The target was a glyoxalase from Bacteroidota, or possibly one domain of it: MIQPGKSIRTFIGAKNFEESCRFYETLEFQLNHHGKGFAYVSISPEIGFYLQDYYVKSWCENSMVFLEVEDLEAYLEKIISLDLPEKFPGVKVSPIRKDTWGNEFFIHDPAGVLWHIGQFTP

The starting binder was this 120-residue nanobody: QVQLQESGGGSVQAGGSLRLSCVASGSTDNIYDMDWYRQAPGKQRELVAGINKNGRTDYGDFVKGRFTISRDNAKNTVYLQMDSLKPEDTAVYYCAAGERPGGIFPPKYWGHGTQVTVSS

Predicted starting complex, target first:
């Protein structure tokens, strides 16, 4: 029997590392810097990813992440209040899209990484 | 394979300066981090300074402000400028390199080391 995994973490590249750090800090994620342009970004105590000062355009633009949240409308309201597209050139925030499986909206980070923020239908 | 060759070590009086160099050769296209470590007799090897491919740096607490790391990607070379040297800086200095962004991963490649000796 293959041992169950303990965690899974993606590596997200940064076109401008300082800008990406500020972006994720603005989303209220906790950055834990390891030096040399490398950070662990904690979304919650059990969930996080690695942010790195390493950029390949096609990797970033083809990368997608799905973040499930408890209250999607409240989450979007907060995100809109942060005014991310004005603070970060290239960042986009969509309205909520409804589907049979659930609801979501999208955020493109400064490097072009696509974040789905969503809630599944019960 | 990657080979790392240090140079520039030697003896100097306290308060003096040295400049170390490390040239990487072989399969260098994937090298991302280049670092300097040191080891004094009876002590564990410790990070002195590191630099990634984009020039972002990190320094050991004991050397911040006195040493400066720099990198020439075209020459696959990393430098360590060591100023205001103290007898406590006496150690073998090792060049190290990794193929991925550092942070949580140890270096994959190591040089043979160069001796730095600082006299009172």
């Amino acid at each position: 029997m293959i041992q169950p995994g303990k965690s899974i973490r993606t590596f997200i590249g940064a076109k401008n590392f300082e800008e990406s750090c500020r972006f994720y800090e603005t989303l209220e994620f906790q950055l834990n810097h390891h030096g040399k342009g490398f950070a662990y970004v904690s979304i919650s105590p059990e969930i996080g990813f690695y942010l790195q000062d390493y950029y390949v355009k096609s990797w970033c633009e083809n990368s997608m992440v799905f973040l499930e949240v408890e209250d999607l409308e409240a989450y979007l309201e907060k995100i809109i209040s942060l005014d991310l597209p004005e603070k970060f050139p290239g960042v986009k925030v969509s309205p909520i899209r409804k589907d049979t499986w659930g609801n979501e909206f999208f955020i493109h980070d400064p490097a072009g990484v696509l974040w789905h923020i969503g809630q599944f239908t019960p | 394979q990657v080979q790392l060759q240090e140079s520039g070590g030697g003896s100097v009086q306290a308060g003096g300066s040295l400049r170390l160099s490390c040239v990487a050769s072989g399969s260098t296209d994937n090298i991302y981090d280049m670092d300097w470590y040191r080891q004094a007799p009876g002590k564990q090897r410790e990070l002195v300074a590191g630099i990634n491919k984009n020039g972002r740096t990190d320094y050991g607490d004991f050397v911040k402000g006195r040493f400066t790391i720099s990198r020439d990607n075209a020459k696959n070379t990393v430098y360590l400028q060591m100023d205001s040297l103290k007898p406590e800086d006496t150690a073998v200095y090792y060049c190290a390199a990794g193929e991925r962004p550092g942070g949580i991963f140890p270096p994959k490649y190591w040089g043979h080391g160069t001796q730095v000796t600082v006299s009172s």

Let's begin with the site, numbering each chain sequentially rather than by an antibody scheme. The nanobody sat over two target loops, one carrying Lys36 and the other Asp53 and Tyr54. Its CDR1 and CDR2 made mostly polar contacts there, while CDR3 reached strand residues such as the target's Phe11, His34 and Phe38. Every structure and outcome here is a computational prediction, untested by experiment. Each variant was built on the best design so far, which I'll call the baseline, and compared with it.

## Variant 1: Asp35 to Asn

Changing the binder's Asp35 to Asn, in CDR1, gave a variant that ranked lower. The aspartate had formed a salt bridge with the target's Lys36, and with asparagine no reliable pose emerged. The two side chains are nearly the same size, so the missing charge was the likely cause. Asp35 stayed.

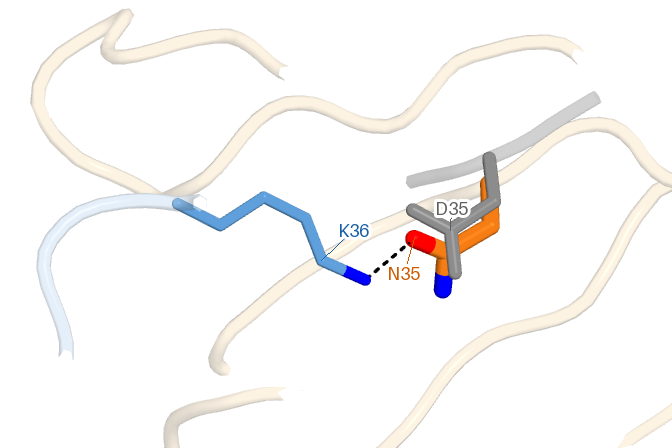
Asp35 to Asn beside the target's Lys36, with the old side chain in gray, the new one in orange and target residues in blue. Each close-up shows one of several predicted models, with close polar atoms joined by dashes; the text follows the consensus of the predictions, so the two can differ.

## Variant 2: Tyr32 to Trp

Also in CDR1, Tyr32 to Trp was predicted to boost binding. Tyrosine had hydrogen-bonded to the backbone of the target's Asp53 and rested against Tyr54. Tryptophan kept both contacts and packed on Asp53 too, probably because its larger ring covered more of the loop while still offering a hydrogen-bond donor. It entered the baseline.

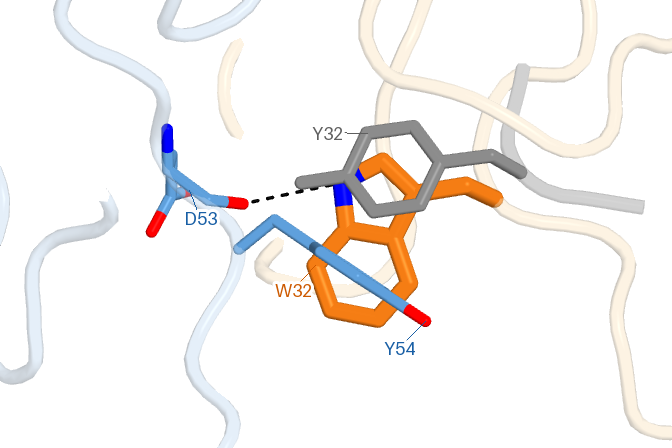
Tyr32 to Trp, with the target's Asp53 and Tyr54.

## Variant 3: Ile104 to Pro

The CDR3 edit Ile104 to Pro was superior by the score. Isoleucine had lain against the target's Phe38 and Tyr50, and proline touched both along with His34. Proline's ring stacks well on aromatic side chains and may also have steadied the loop. This edit was carried forward.

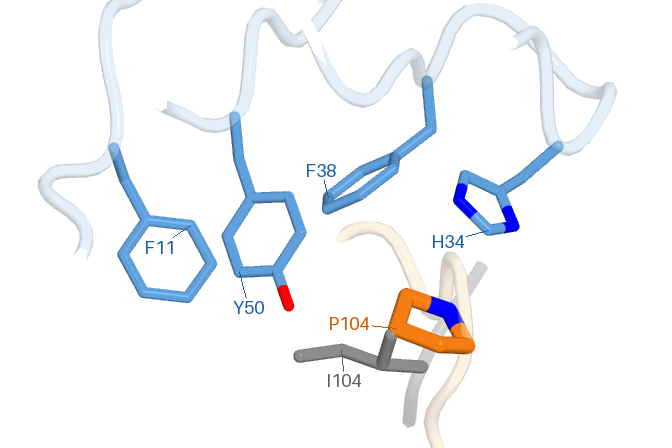
Ile104 to Pro among the target's Phe11, His34, Phe38 and Tyr50.

## Variant 4: Asn54 to Tyr

With the binder's Asn54 changed to Tyr, in CDR2, the design ranked far lower. Asparagine had nestled against the target's Asp53 and hydrogen-bonded to it, whereas the variant had no dependable placement. A bulky ring presumably could not replace a small amide at such close quarters, and the edit was dropped.

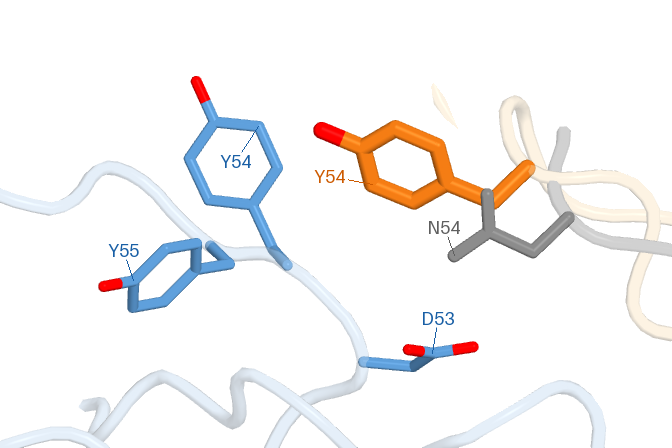
The binder's Asn54 to Tyr, near the target's Asp53, Tyr54 and Tyr55.

## Variant 5: Gly103 to Lys

In CDR3, Gly103 to Lys proved inferior by the score. Glycine had only grazed the target's His34 and Phe38; lysine packed on both and hydrogen-bonded to the His34 backbone. The binder's Thr57 also gained a backbone hydrogen bond with the target's Lys36. However, the binder's Pro101 lost touch with Phe38, and its Pro104 with His34. Perhaps lysine made its contacts at its neighbors' expense. The baseline did not change.

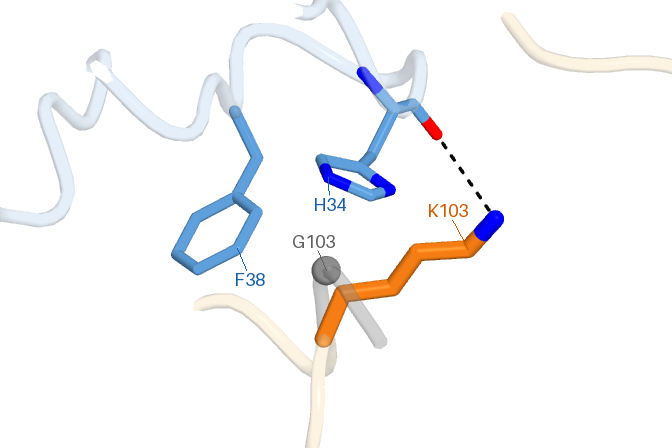
Gly103 to Lys, with the target's His34 and Phe38.

## Variant 6: Asp35 to Glu

Back in CDR1, Asp35 to Glu was predicted to diminish binding sharply. Aspartate had packed against the target's Lys36 and paired with its charge, but glutamate yielded no trustworthy pose. The negative charge was still there, which suggests that one extra methylene put it in the wrong place. Aspartate was retained.

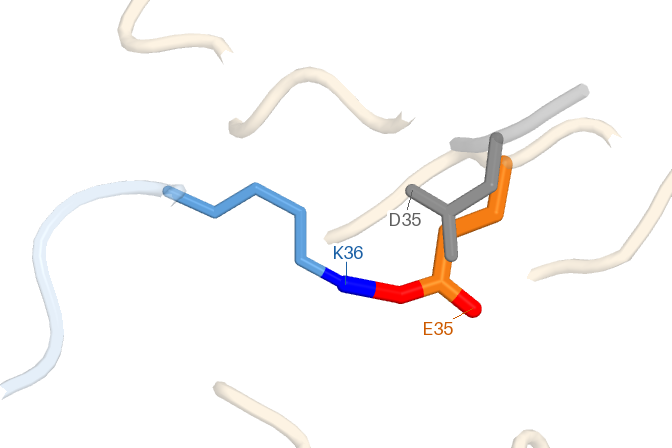
Asp35 to Glu, next to the target's Lys36.

## Variant 7: Gly103 to Tyr and Pro106 to Ala

Two CDR3 edits, Gly103 to Tyr and Pro106 to Ala, together ranked higher. Tyrosine packed on the target's Phe38, which glycine had scarcely reached, while position 106 had no lasting target contact before or after.

The interface also rearranged. The binder's Arg100 and Thr57 gained hydrogen bonds to the backbone of the target's Lys36, and its Arg56 settled against Gly37. Meanwhile the binder's Asp33 lost its packing and salt bridge with Lys36, and its Pro101 left Phe38. Aromatic packing and a freer loop could each have helped, so neither edit can take the credit alone. Both joined the baseline.

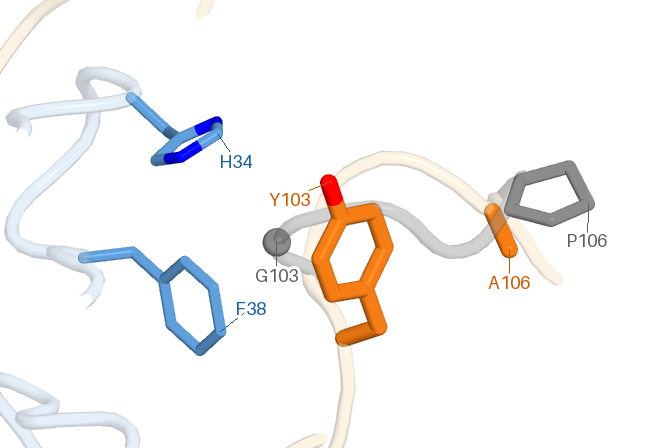
Gly103 to Tyr and Pro106 to Ala, with the target's His34 and Phe38 and the old binder laid onto the new pose.

## Variant 8: Pro101 to Gly

Taking CDR3's Pro101 to Gly made the design far inferior by the score. Proline had lain against the target's Tyr54 and Trp59, and without it the modelled pose became uncertain. Glycine removes the ring and loosens the backbone, and either could explain the fall. Pro101 remained.

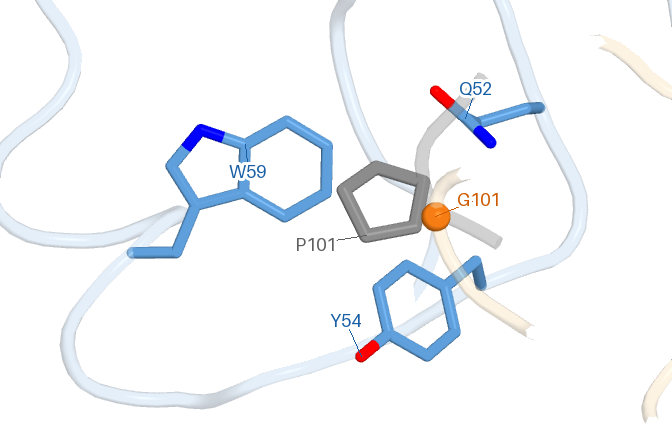
Pro101 to Gly, with the target's Gln52, Tyr54 and Trp59.

## Variant 9: Arg56 to Glu

A much lower rank followed Arg56 to Glu, in CDR2. Arginine had stretched along the target's Phe17, Lys36, Gly37 and Asp53, forming a salt bridge with Asp53. The variant found no convincing pose, plausibly because a shorter, negative side chain gave up that packing and faced a like charge. It was set aside.

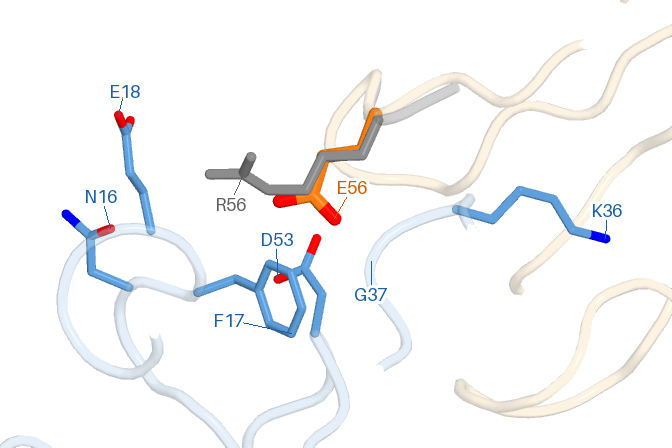
Arg56 to Glu, laid onto the earlier design's pose, with the target's Asn16, Phe17, Glu18, Lys36, Gly37 and Asp53.

## Variant 10: Arg100 to Thr and Tyr103 to Asp

The CDR3 pair Arg100 to Thr and Tyr103 to Asp ranked lower. Arginine had hydrogen-bonded to the backbone of the target's Lys36, Gly37 and Asp53 and packed on Tyr54; threonine kept only the packing. Asp103 made no sustained contact where tyrosine had met the target's Phe38. The binder's Asp33 and Asn52 gained packing on Lys36, but its Pro101 lost Trp59. This comparison could not divide the cost between the edits, and neither was kept.

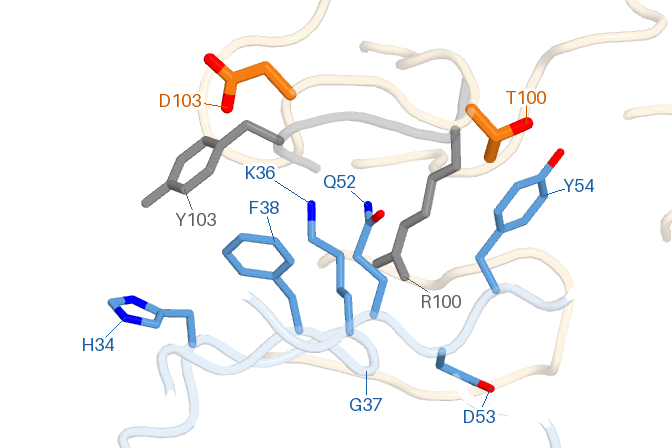
Arg100 to Thr and Tyr103 to Asp, with the target's His34, Lys36, Gly37, Phe38, Gln52, Asp53 and Tyr54.

## Variant 11: Arg100 to Thr

On its own, Arg100 to Thr was predicted to diminish binding greatly. Threonine held none of arginine's contacts. The binder's Pro101 again lost the target's Trp59, and its Pro104 lost a backbone hydrogen bond to Lys36, although Asp33 regained its salt bridge there. Arginine's reach and multiple donors apparently tied both target loops to CDR3, so it stayed. The contacts don't explain why the double edit suffered less.

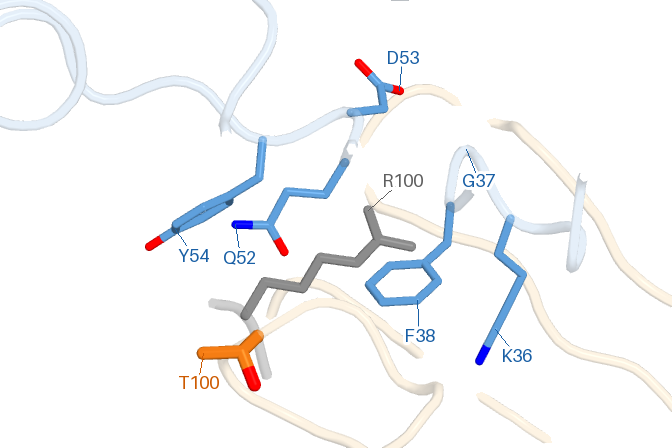
Arg100 to Thr, with the target's Lys36, Gly37, Phe38, Gln52, Asp53 and Tyr54.

## Variant 12: Pro104 to Glu

By the score, Pro104 to Glu was markedly inferior. Proline had packed on the target's Phe38 and made a backbone hydrogen bond to Lys36; glutamate made no persistent contact. The binder's Asp58 gained packing on Lys36, but its Arg100 lost hydrogen bonds to Lys36 and Gly37 and its packing on Tyr54. A flexible, charged residue probably suited this aromatic patch poorly and unsettled CDR3. Proline was kept.

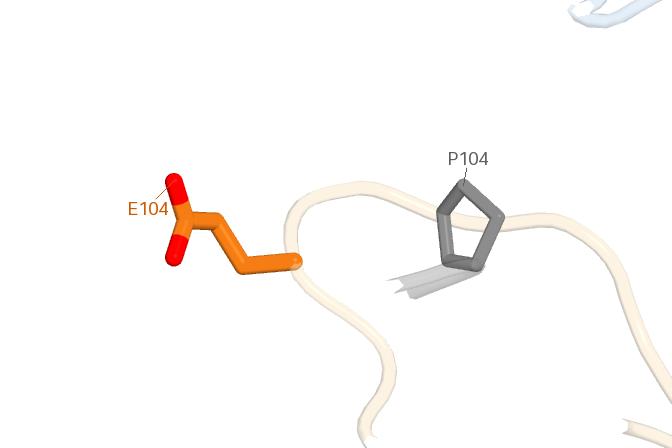
Pro104 to Glu, with the old binder laid onto the new pose and no target residue close enough to be drawn.

## Variant 13: Asp35 to Tyr

Asp35 to Tyr ranked far below the baseline. In place of the salt bridge to the target's Lys36, there was no reliable pose to inspect. Tyrosine removed the charge and added bulk, and both may have counted against it. The edit went no further.

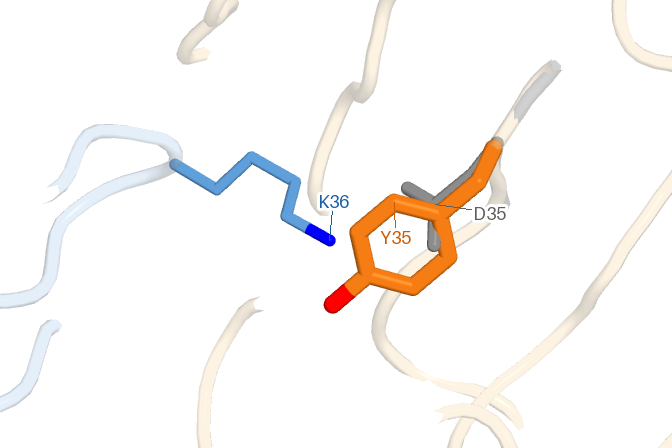
Asp35 to Tyr, laid onto the earlier design's pose, with the target's Lys36.

## Variant 14: Asp35 to Glu

Tried on the newer baseline, Asp35 to Glu again ranked much lower. Aspartate had still been paired with the target's Lys36, and glutamate again left the placement unresolved. The intervening CDR3 edits had evidently not made the longer acid acceptable, so Asp35 stayed.

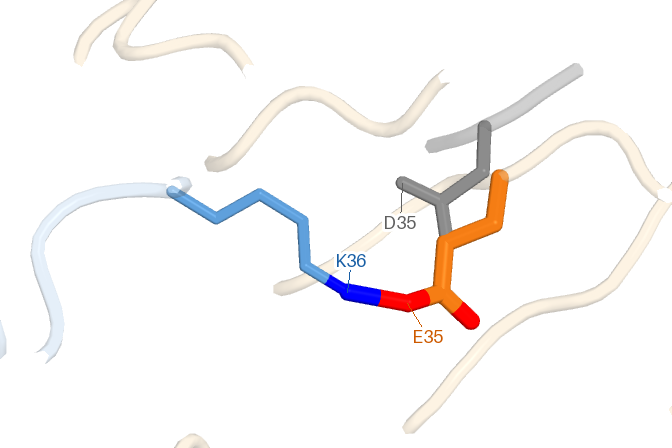
Asp35 to Glu on the newer baseline, with the target's Lys36.

## Variant 15: Asp35 to Ser

Predicted binding was greatly diminished by Asp35 to Ser, which was also discarded. Serine could not supply the salt bridge to the target's Lys36, and no credible pose emerged. Taken together, the four replacements suggested that this position needed both aspartate's charge and its length.

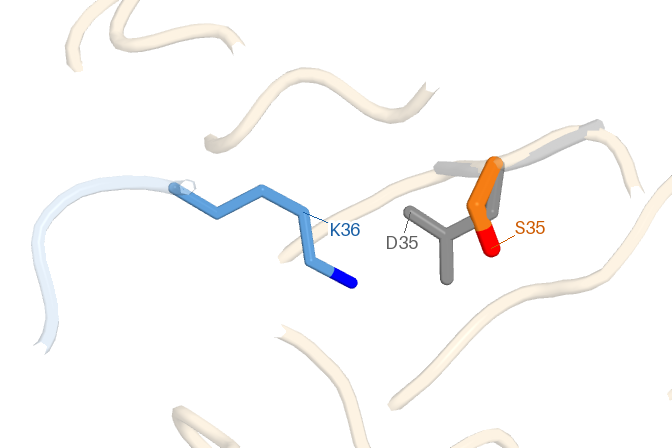
Asp35 to Ser, laid onto the earlier design's pose, with the target's Lys36.

## Variant 16: Tyr103 to Leu

In CDR3, Tyr103 to Leu ranked lower. Leucine kept tyrosine's contact with the target's Phe38 and added Phe11. The binder's Asn52 gained packing on Lys36, while its Phe105 came away from His34. A flat ring may have suited this surface better, though the contacts alone don't settle it. Tyrosine remained.

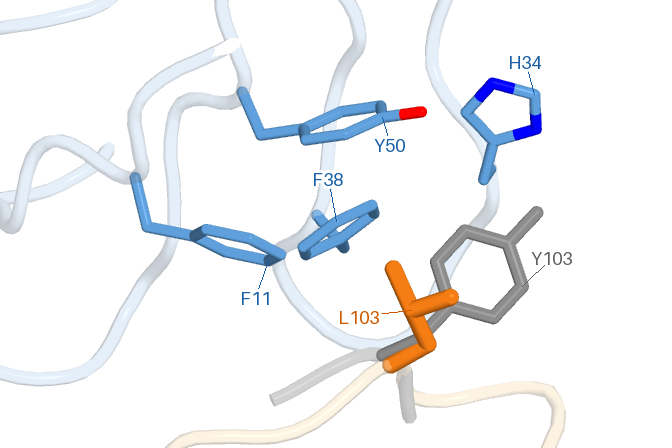
Tyr103 to Leu, with the target's Phe11, His34, Phe38 and Tyr50.

## Variant 17: Asp58 to Val

For Asp58 to Val, in CDR2, the prediction was a boost in binding. Aspartate had packed only on the target's Gly35. Valine reached Lys36 as well, and the binder's Asp33 resumed packing on that lysine. The aspartate had no salt bridge to lose, and a nonpolar group probably sat more comfortably along the lysine's hydrocarbon stem. This became the baseline.

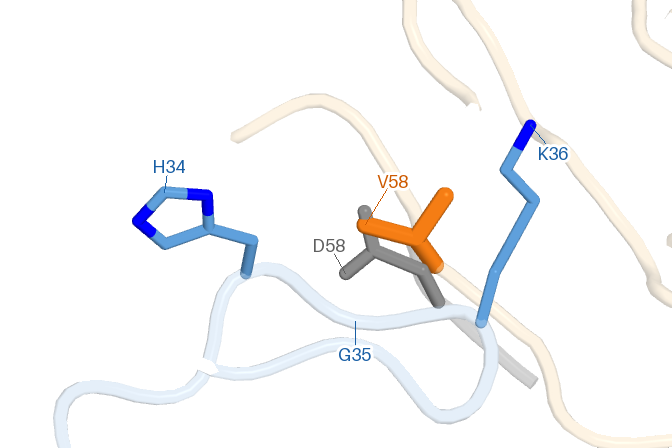
Asp58 to Val, with the target's His34, Gly35 and Lys36.

## What this target wants

That variant was the best overall. It ranked far higher than the start, had a confidently predicted interface, and carried Tyr32 to Trp, Asp58 to Val, Gly103 to Tyr, Ile104 to Pro and Pro106 to Ala.

Here is its sequence: QVQLQESGGGSVQAGGSLRLSCVASGSTDNIWDMDWYRQAPGKQRELVAGINKNGRTVYGDFVKGRFTISRDNAKNTVYLQMDSLKPEDTAVYYCAAGERPGYPFAPKYWGHGTQVTVSS

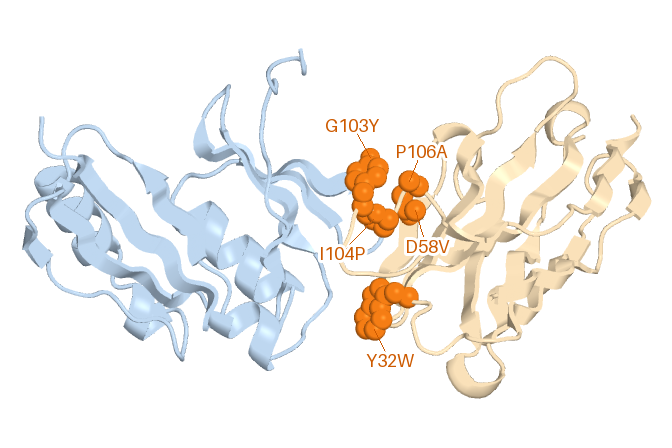
The final complex, with the target in pale blue, the binder in pale orange and side chains that differ from the start as orange spheres.

The predictions favored a binder that gripped both target loops. The target's Lys36 called for aspartate at binder position 35, with nonpolar valine alongside at 58. The target's Asp53 was best served by a small amide at binder position 54, arginine at 56 and tryptophan at 32, while the binder's Arg100 bridged the backbones of the two loops.

Over the aromatic surface, the predictions favored rings: the binder's Pro101 against the target's Tyr54 and Trp59, and its Tyr103 and Pro104 against Phe38. They argued against replacing the binder's Asp35, even conservatively, and against bulk at 54, an acid at 56 or 104, a short side chain at 100, glycine at 101, and lysine or leucine at 103. Extra contacts were no guarantee of a higher rank, particularly when neighboring residues lost theirs.